Mutating a nanobody against a nucleotidyltransferase domain-containing protein

The target is a nucleotidyltransferase domain-containing protein from a Planctomycetota bacterium.

Target sequence: MEARTCSGCSPDDGRPEGESMKTLQRAKTIRAKDRKLLEECKGIIRKHLPDATVLLYGSVARGTQEPYSDYDLAVLTERSLSATEEERIHDALYDLELDRGVVICALFFSTNEWSTPLHQAMPLHRSIEEDGILL

Starting nanobody, numbered sequentially along the chain: QVQLQESGGGLVQAGGSLRLSCAASGRVTSNWIMGWYRQAPGKERELVATIYRTVLIKYADSVRGRFTIARDNAKNTVYLQMNSLNPEDTAVYYCNAEDVNSDDDPPDTYWGQGTQVTVSS

In silico complex, binder last:
Amino acid sequence: MEARTCSGCSPDDGRPEGESMKTLQRAKTIRAKDRKLLEECKGIIRKHLPDATVLLYGSVARGTQEPYSDYDLAVLTERSLSATEEERIHDALYDLELDRGVVICALFFSTNEWSTPLHQAMPLHRSIEEDGILL
Amino acid sequence: QVQLQESGGGLVQAGGSLRLSCAASGRVTSNWIMGWYRQAPGKERELVATIYRTVLIKYADSVRGRFTIARDNAKNTVYLQMNSLNPEDTAVYYCNAEDVNSDDDPPDTYWGQGTQVTVSS
């Protein structure tokens, strides 16, 4: 009996071990209603912050949500936002919360902050790396 | 059309360092996920590190703390700084690029031809 081995296999030979970051398109555990809501959240945020990176994390990202679980978002920007800028975005998201009967929790970070050892040690940072979904 | 060209591989003693580079051309932009995978003889190709834009980074547990991925969007190039190398890091390292805006499942991904890294004890 001969074992099949792939010496010198091409890059397309089988799936690699480990996974790159998930995107909303590829996140099979996200319900259709949640997908629509998250796209609306991204749209609202990007209207104010066109170049923001928006990530879903927490129980909804893992597919382990309880009823009425929060939708946890992390928003990464090239520069720090003022309190007024953050408040404006929170107000826009609040309108969606009221319309859909959900809770949306958005946290804002600059890329400089996100890269520091202090932020890299946060449980949130690990959660996004392990389970985060790019919107 | 997408082209990925790796460079920087070679022979190094255990405990040493190497820096890999991957220059991308064609449709690859900063909004693509880029990364490094490696394949040792007789093993499956495995994730080493990925980066989206310049900030969203994922590492394999086996390299965390020793390897650093970085991206220079102006040069359309991703780098892998490999420190504290050991013989188990010996592999062909492949650059990878993924179009996150693709509607396909799995999404369109592209690979370089690879660069050999050999770590002697």
């Amino acid at each position: 009996m001969e074992a099949r081995t792939c010496s010198g296999c091409s890059p397309d030979d089988g799936r690699p071990e480990g996974e790159s970051m998930k995107t909303l398109q590829r996140a099979k555990t996200i319900r259709a209603k949640d997908r629509k809501l998250l796209e609306e959240c991204k749209g609202i945020i990007r209207k104010h912050l066109p170049d923001a990176t928006v990530l879903l994390y927490g129980s909804v990202a893992r597919g382990t949500q309880e009823p009425y679980s929060d939708y946890d978002l992390a928003v990464l920007t090239e520069r720090s936002l003022s309190a007024t800028e953050e408040e404006r975005i929170h107000d826009a998201l609040y309108d969606l919360e009221l319309d859909r009967g959900v809770v949306i929790c958005a946290l804002f970070f600059s890329t400089n902050e996100w890269s520091t050892p202090l932020h890299q040690a946060m449980p949130l940072h690990r959660s996004i790396e392990e389970d985060g979904i790019l919107l | 059309q997408v082209q990925l060209q790796e460079s920087g591989g070679g022979l190094v003693q255990a405990g040493g360092s190497l820096r890999l580079s991957c220059a991308a051309s064609g449709r690859v932009t900063s909004n693509w996920i880029m990364g490094w995978y490696r394949q040792a003889p007789g093993k499956e190709r495995e994730l080493v590190a990925t980066i989206y834009r310049t900030v969203l980074i994922k590492y394999a547990d086996s390299v965390r703390g020793r390897f650093t991925i970085a991206r220079d969007n102006a040069k359309n190039t991703v780098y892998l700084q490999m420190n504290s190398l050991n013989p188990e890091d010996t592999a062909v390292y492949y650059c990878n690029a993924e179009d996150v805006n693709s509607d396909d499942d799995p999404p369109d991904t592209y690979w370089g031809q690879g660069t050999q890294v050999t770590v002697s004890s």

All structures, and all gains, losses and ties in binding, are computed rather than measured.

Problem: Is the Lys58→His/Tyr59→Glu mutant predicted to bind worse than the starting nanobody, the initial baseline?

Solution: No, they are comparable, and the baseline stays. In the binder's CDR2, His58 preserves lysine's hydrogen bond to the target's Glu19 backbone. Both mutated positions lose contact with target Glu129, as does binder Arg64. New packing of binder Ile33 against target Met21 and Leu134 may compensate.

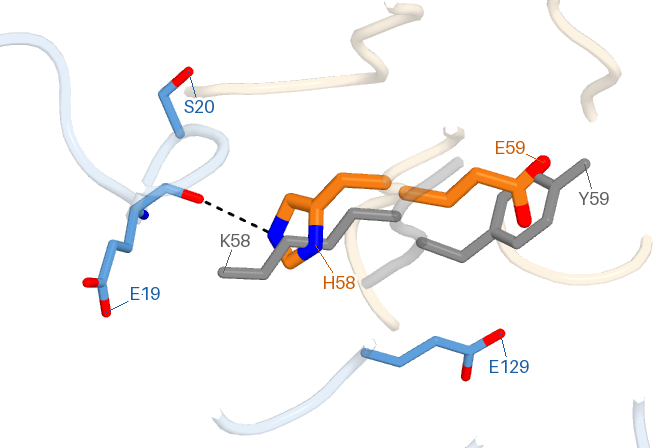
Lys58→His/Tyr59→Glu, with old side chains in gray, new ones in orange, and target Glu19, Ser20 and Glu129 in blue. Throughout, dashed lines are the polar contacts of just the one model drawn; the discussion ignores those that don't recur across predictions.

Problem: Is Ile51→Pro expected to increase affinity?

Solution: No, a large decrease is expected. Ile51, in CDR2, only grazes target Met21, yet the mutant cannot be placed reliably on the target. Proline restricts the backbone and lacks an amide hydrogen, so it may distort the support for neighboring contact residues.

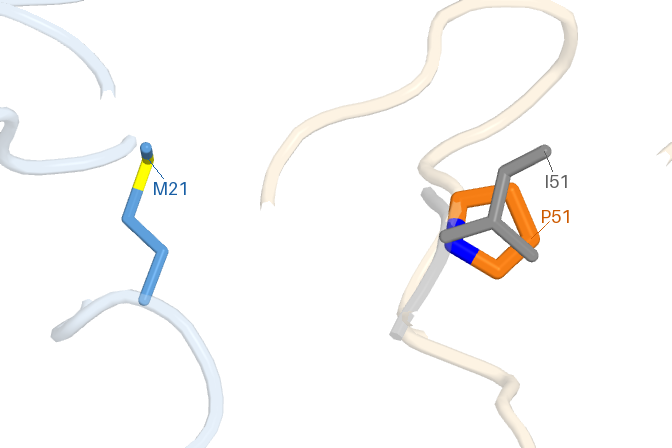
Ile51→Pro beside target Met21.

Problem: Is the Arg53→Asp/Ile57→Arg mutant a weaker or stronger partner for the target?

Solution: Neither, by prediction. In CDR2, Asp53 gives up arginine's hydrogen bonds to target Thr53 and the Asp51 backbone, but also removes a positive charge near target Arg46. These effects may cancel. Binder position 57 only brushes target Glu129 with either side chain.

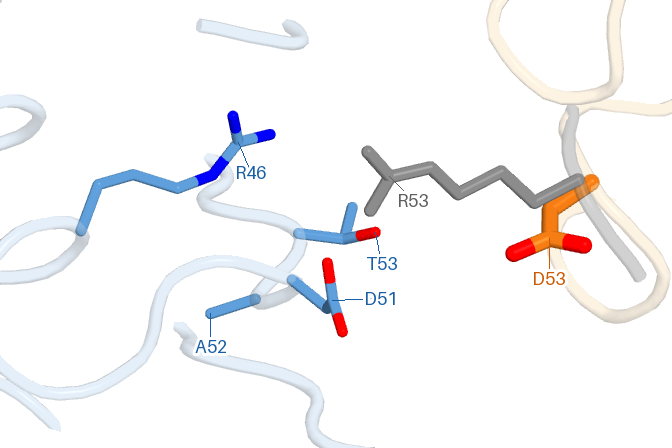
Arg53→Asp with target Arg46, Asp51, Ala52 and Thr53.

Problem: What is the net effect on binding when the baseline acquires Asp104→Ser?

Solution: No net effect is predicted. This CDR3 residue hydrogen-bonds to target Gln25 through its backbone before and after, which probably explains why the side chain matters little.

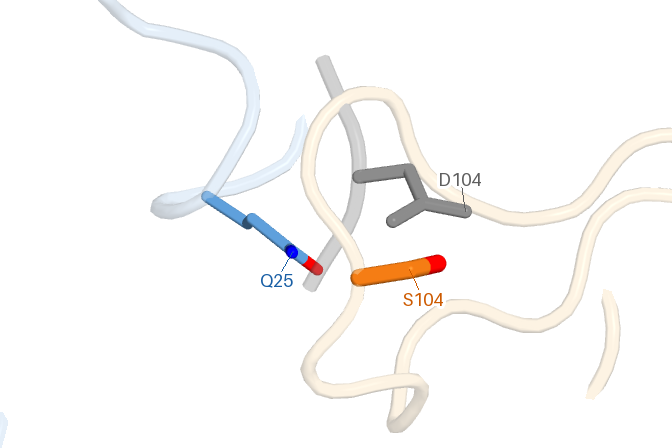
Asp104→Ser beside target Gln25.

Problem: Is the nanobody a worse binder after Ser102→Asn?

Solution: No, it is predicted to bind better and becomes the baseline. In CDR3, positions 102 and 103 lose their backbone hydrogen bonds to target Gln25, and Asn102 finds no lasting partner. Binder Leu47 gains packing against target Glu19, while binder Tyr52 leaves target Met21. These contacts do not readily explain the gain.

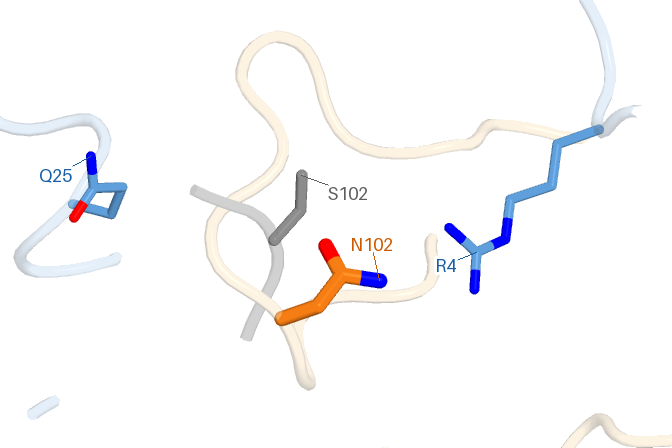
Ser102→Asn with target Arg4 and Gln25.

Problem: Is Ile57→Leu neutral as far as binding goes?

Solution: Yes, it is computed to be neutral, and it is not adopted. The two hydrophobic isomers have the same marginal contact from CDR2 to target Glu129. Binder Asp103 recovers its backbone hydrogen bond to target Gln25 without evident benefit.

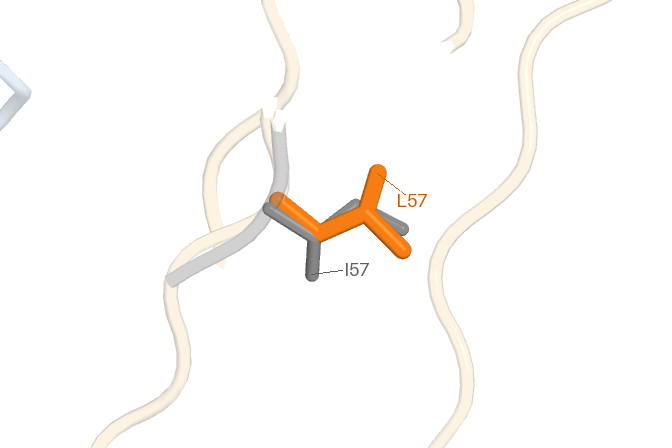
Ile57→Leu, with no target residue near enough to draw.

Problem: Is the Val55→Asn/Pro106→Phe/Tyr110→Pro mutant worse at binding than the baseline?

Solution: Yes, it is predicted to be worse. In CDR2, Asn55 retains valine's packing against target Thr111 and adds hydrogen bonds to it and to target Thr53. However, the nanobody shifts, and its Arg53, Leu56 and Lys58 lose contacts with target Thr53, Leu76 and Glu129, respectively. In CDR3, position 106 stays unengaged, and Pro110 loses tyrosine's faint contact with target Arg4. Moving prolines may reshape that loop, but no mutation can be blamed individually.

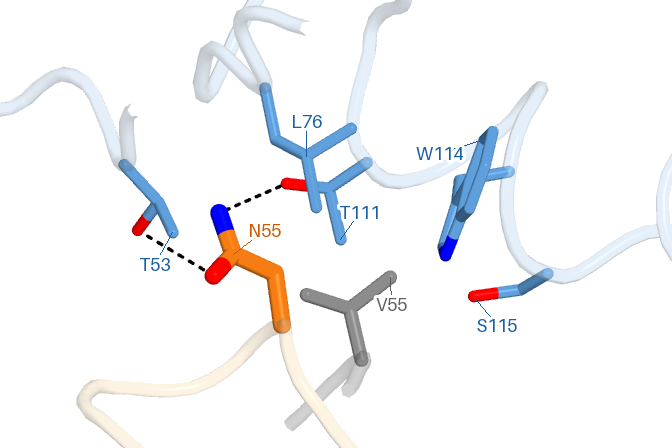
Val55→Asn among target Thr53, Leu76, Thr111, Trp114 and Ser115.

Problem: Is Ile57→Val/Asp104→Thr/Asp108→Ser expected to increase affinity?

Solution: No, no change is expected. Position 57 in CDR2 still just skims target Glu129. CDR3 positions 104 and 108 have no persistent target contact in this baseline or the mutant, so removing their charges plausibly costs little.

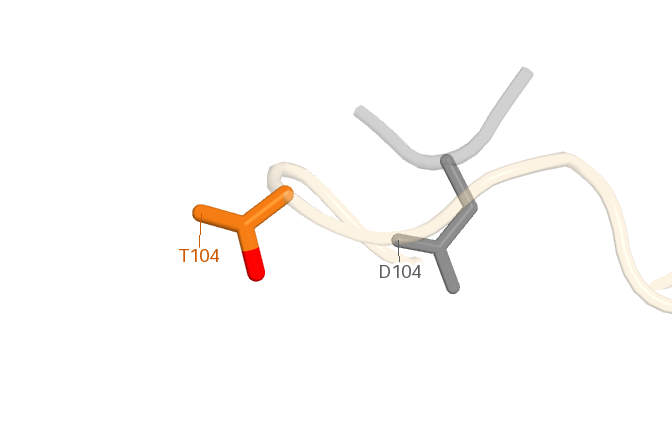
Asp104→Thr, with the old binder superimposed on the new pose and no target residue close enough to show.

Problem: Is the Val55→Lys/Leu56→Arg/Ile57→Ser mutant a weaker or stronger partner?

Solution: Much weaker, by prediction, and no dependable bound arrangement emerges. In the baseline's CDR2, Val55 rests against target Thr111, Leu56 lies against target Thr53, Leu55 and Leu76, and Ile57 makes little contact. Burying long, charged side chains on this largely hydrophobic patch is probably costly, though Ser57 may contribute too.

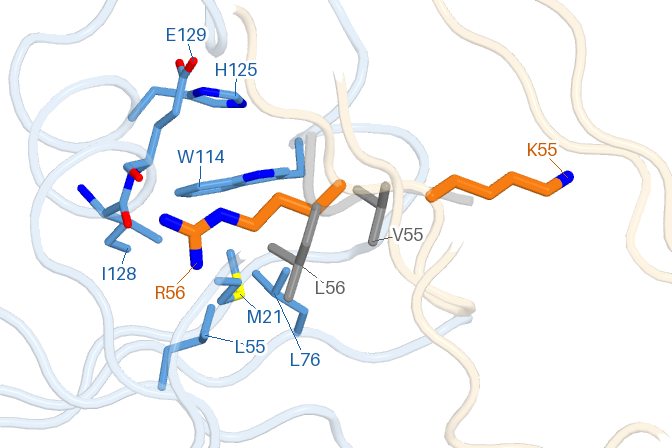
Val55→Lys/Leu56→Arg superimposed on the earlier pose, near target residues including Met21, Leu55, Leu76 and Trp114.

Problem: What is the net effect on binding of Tyr52→Phe/Ile57→Leu/Asn101→Tyr?

Solution: A net gain is predicted, and this mutant becomes the baseline. In CDR3, where Asn101 has no stable partner, Tyr101 packs against target Thr23 and Leu135 and hydrogen-bonds to the latter's backbone. In CDR2, Phe52 keeps tyrosine's packing against target Thr53 and Leu134, and Leu57 remains peripheral. The nanobody shifts, and its Thr50 leaves target Ser20. The new Tyr101 contacts are a plausible cause, especially as Ile57→Leu alone is neutral, but the gain belongs to the combination.

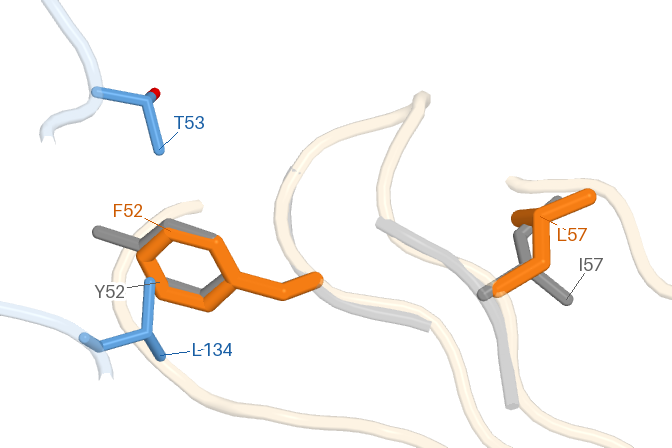
Tyr52→Phe/Ile57→Leu with target Thr53 and Leu134.

Problem: Is the nanobody a worse binder after Val55→Leu/Glu98→Arg?

Solution: Yes, it is predicted to bind far worse. In CDR2, Leu55 extends valine's contact with target Thr111 to Leu76 and Trp114. In CDR3, Arg98 keeps a hydrogen bond to target Ser20 and adds one to the Met21 backbone, but forfeits glutamate's salt bridge with target Arg26. Binder Ile33 and Tyr101 also lose packing against target Met21 and Thr23, respectively. The charge reversal is a likely cause, although it is not tested alone.

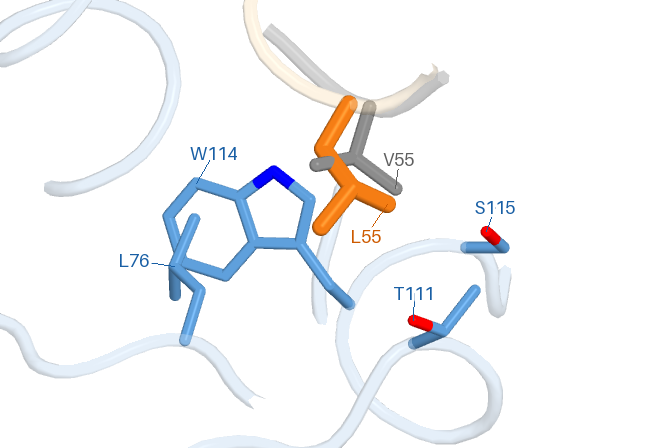
Val55→Leu with target Leu76, Thr111, Trp114 and Ser115.

Problem: Is Tyr59→Trp/Asp105→Pro a neutral change for binding?

Solution: No, it is predicted to be beneficial, and both mutations join the baseline. In CDR2, Trp59 retains the backbone hydrogen bond to target Glu129 and adds a hydrogen bond to target Gln120. Position 105 has no regular target contact either way, though proline could stiffen CDR3, so either mutation may help. Nearby contacts rearrange: binder Leu56 leaves target Leu55 and Leu76, while binder Ile33, Arg53 and Val55 gain contacts with target Leu134, Ala52 and Thr53, respectively.

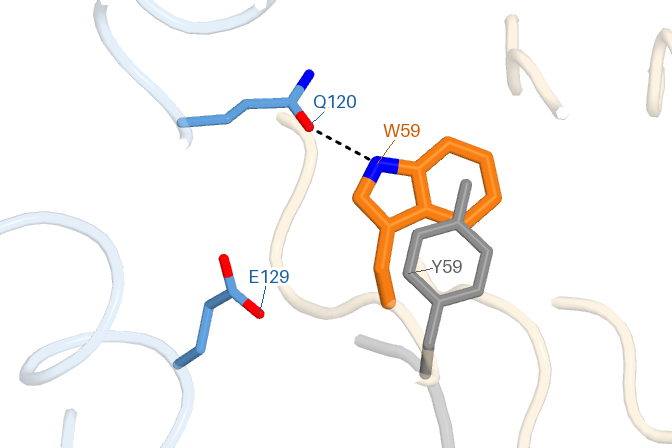
Tyr59→Trp with target Gln120 and Glu129.

Problem: Is the Val55→Tyr/Leu56→Phe/Tyr101→Arg mutant worse at binding than the baseline?

Solution: Yes, far worse in the prediction. The CDR2 rings actually reach more of the target: Tyr55 adds hydrogen bonds to its Thr77, Glu78 and Thr111, and Phe56 adds packing against its Trp114, His125 and Glu129. In CDR3, however, Arg101 abandons target Thr23, Leu134 and Leu135 and merely grazes Gln25. Binder Trp59, Glu98 and Val100 also lose hydrogen bonds. Extra CDR2 contact apparently cannot offset these losses, and the added bulk may itself be unfavorable.

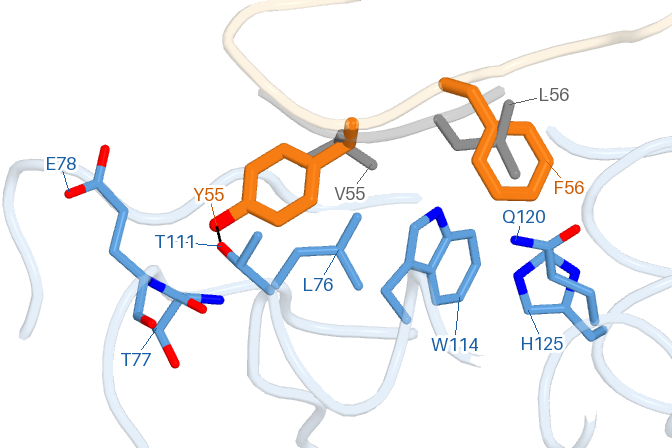
Val55→Tyr/Leu56→Phe among target residues including Thr77, Glu78, Thr111, Trp114 and His125.

Problem: Is Trp59→Tyr/Tyr101→Asn/Asp104→Gly expected to increase affinity?

Solution: No, a large decrease is expected. Reverting CDR2 position 59 removes the hydrogen bond to target Gln120, and reverting CDR3 position 101 removes contacts with target Thr23, Leu134 and Leu135. The nanobody also shifts. This fits a role for Trp59 and Tyr101, although Gly104, as unengaged as the aspartate it replaces, could loosen CDR3.

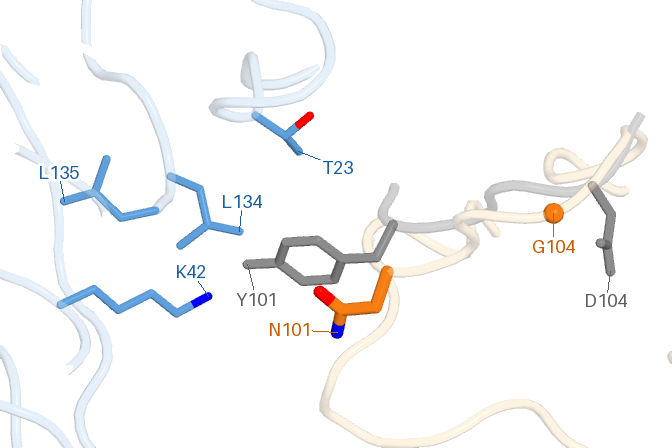
Tyr101→Asn/Asp104→Gly with target Thr23, Lys42, Leu134 and Leu135.

Problem: Is the Leu56→Ile mutant a weaker or stronger partner?

Solution: Apparently neither, as modelled. This CDR2 position keeps its backbone hydrogen bond to target Trp114 and trades packing against target Gln120 for Ser115. Similar size and hydrophobicity may explain the tolerance, even though binder Glu98 and Asp103 lose hydrogen bonds to target Ser20 and Gln25.

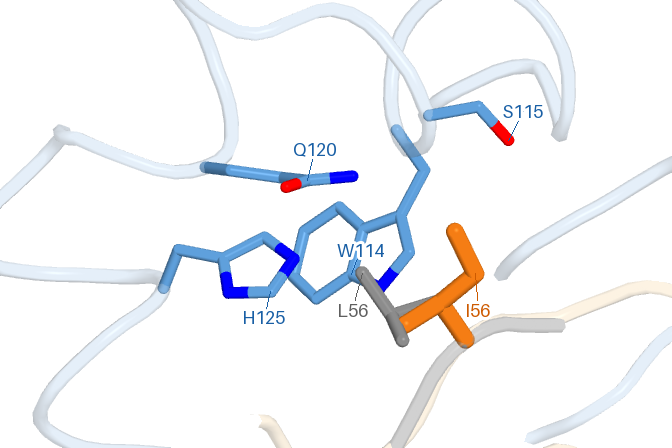
Leu56→Ile with target Trp114, Ser115, Gln120 and His125.

Problem: What is the net effect on binding when the baseline acquires Asp104→Tyr?

Solution: None is predicted, so the baseline stays. Neither residue at this CDR3 position holds onto the target, and binder Tyr101 loses its packing against target Leu134 without apparent cost. An aromatic ring presumably offers little without a surface to rest on.

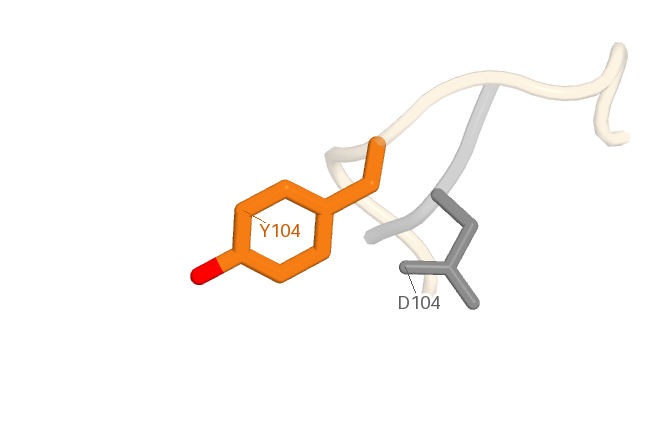
Asp104→Tyr, with no target residue within drawing range.

The best design carries Tyr52→Phe/Ile57→Leu/Tyr59→Trp/Asn101→Tyr/Ser102→Asn/Asp105→Pro. It is predicted to bind far better than the starting nanobody, with a confidently modelled interface.

Final sequence: QVQLQESGGGLVQAGGSLRLSCAASGRVTSNWIMGWYRQAPGKERELVATIFRTVLLKWADSVRGRFTIARDNAKNTVYLQMNSLNPEDTAVYYCNAEDVYNDDPPPDTYWGQGTQVTVSS

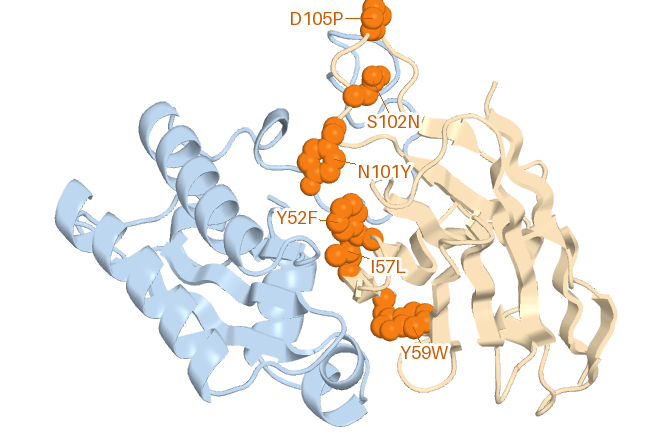
The final complex, with the target pale blue, the binder pale orange, and side chains that differ from the start as orange spheres.

In CDR3, the predictions favor tyrosine at binder position 101, against target Thr23, Leu134 and Leu135, and glutamate at 98, paired with target Arg26. Both preferences are inferred from combined mutations. Asn102 helps on its own, for unclear reasons, and in the final model its backbone bonds to target Arg26. Pro105 accompanies a gain, while position 104 tolerates serine, threonine and tyrosine.

In CDR2, they favor an aromatic ring at 52 against target Thr53 and Leu134, modest aliphatic side chains at 55 and 56, and tryptophan at 59, bonded to target Gln120 and Glu129. The binder's framework adds contacts left unmutated here: Tyr37 and Trp111 against target Pro16, and backbone hydrogen bonds from Arg45 and Leu47 to target Glu17.

The predictions disfavor proline at binder position 51, along with combinations that put positive charges or bulky rings at 55 and 56, reverse the charge at 98, remove Tyr101, or pair Asn55 with a relocated CDR3 proline. Extra contacts at one position can come with weaker predicted binding when established contacts elsewhere are lost.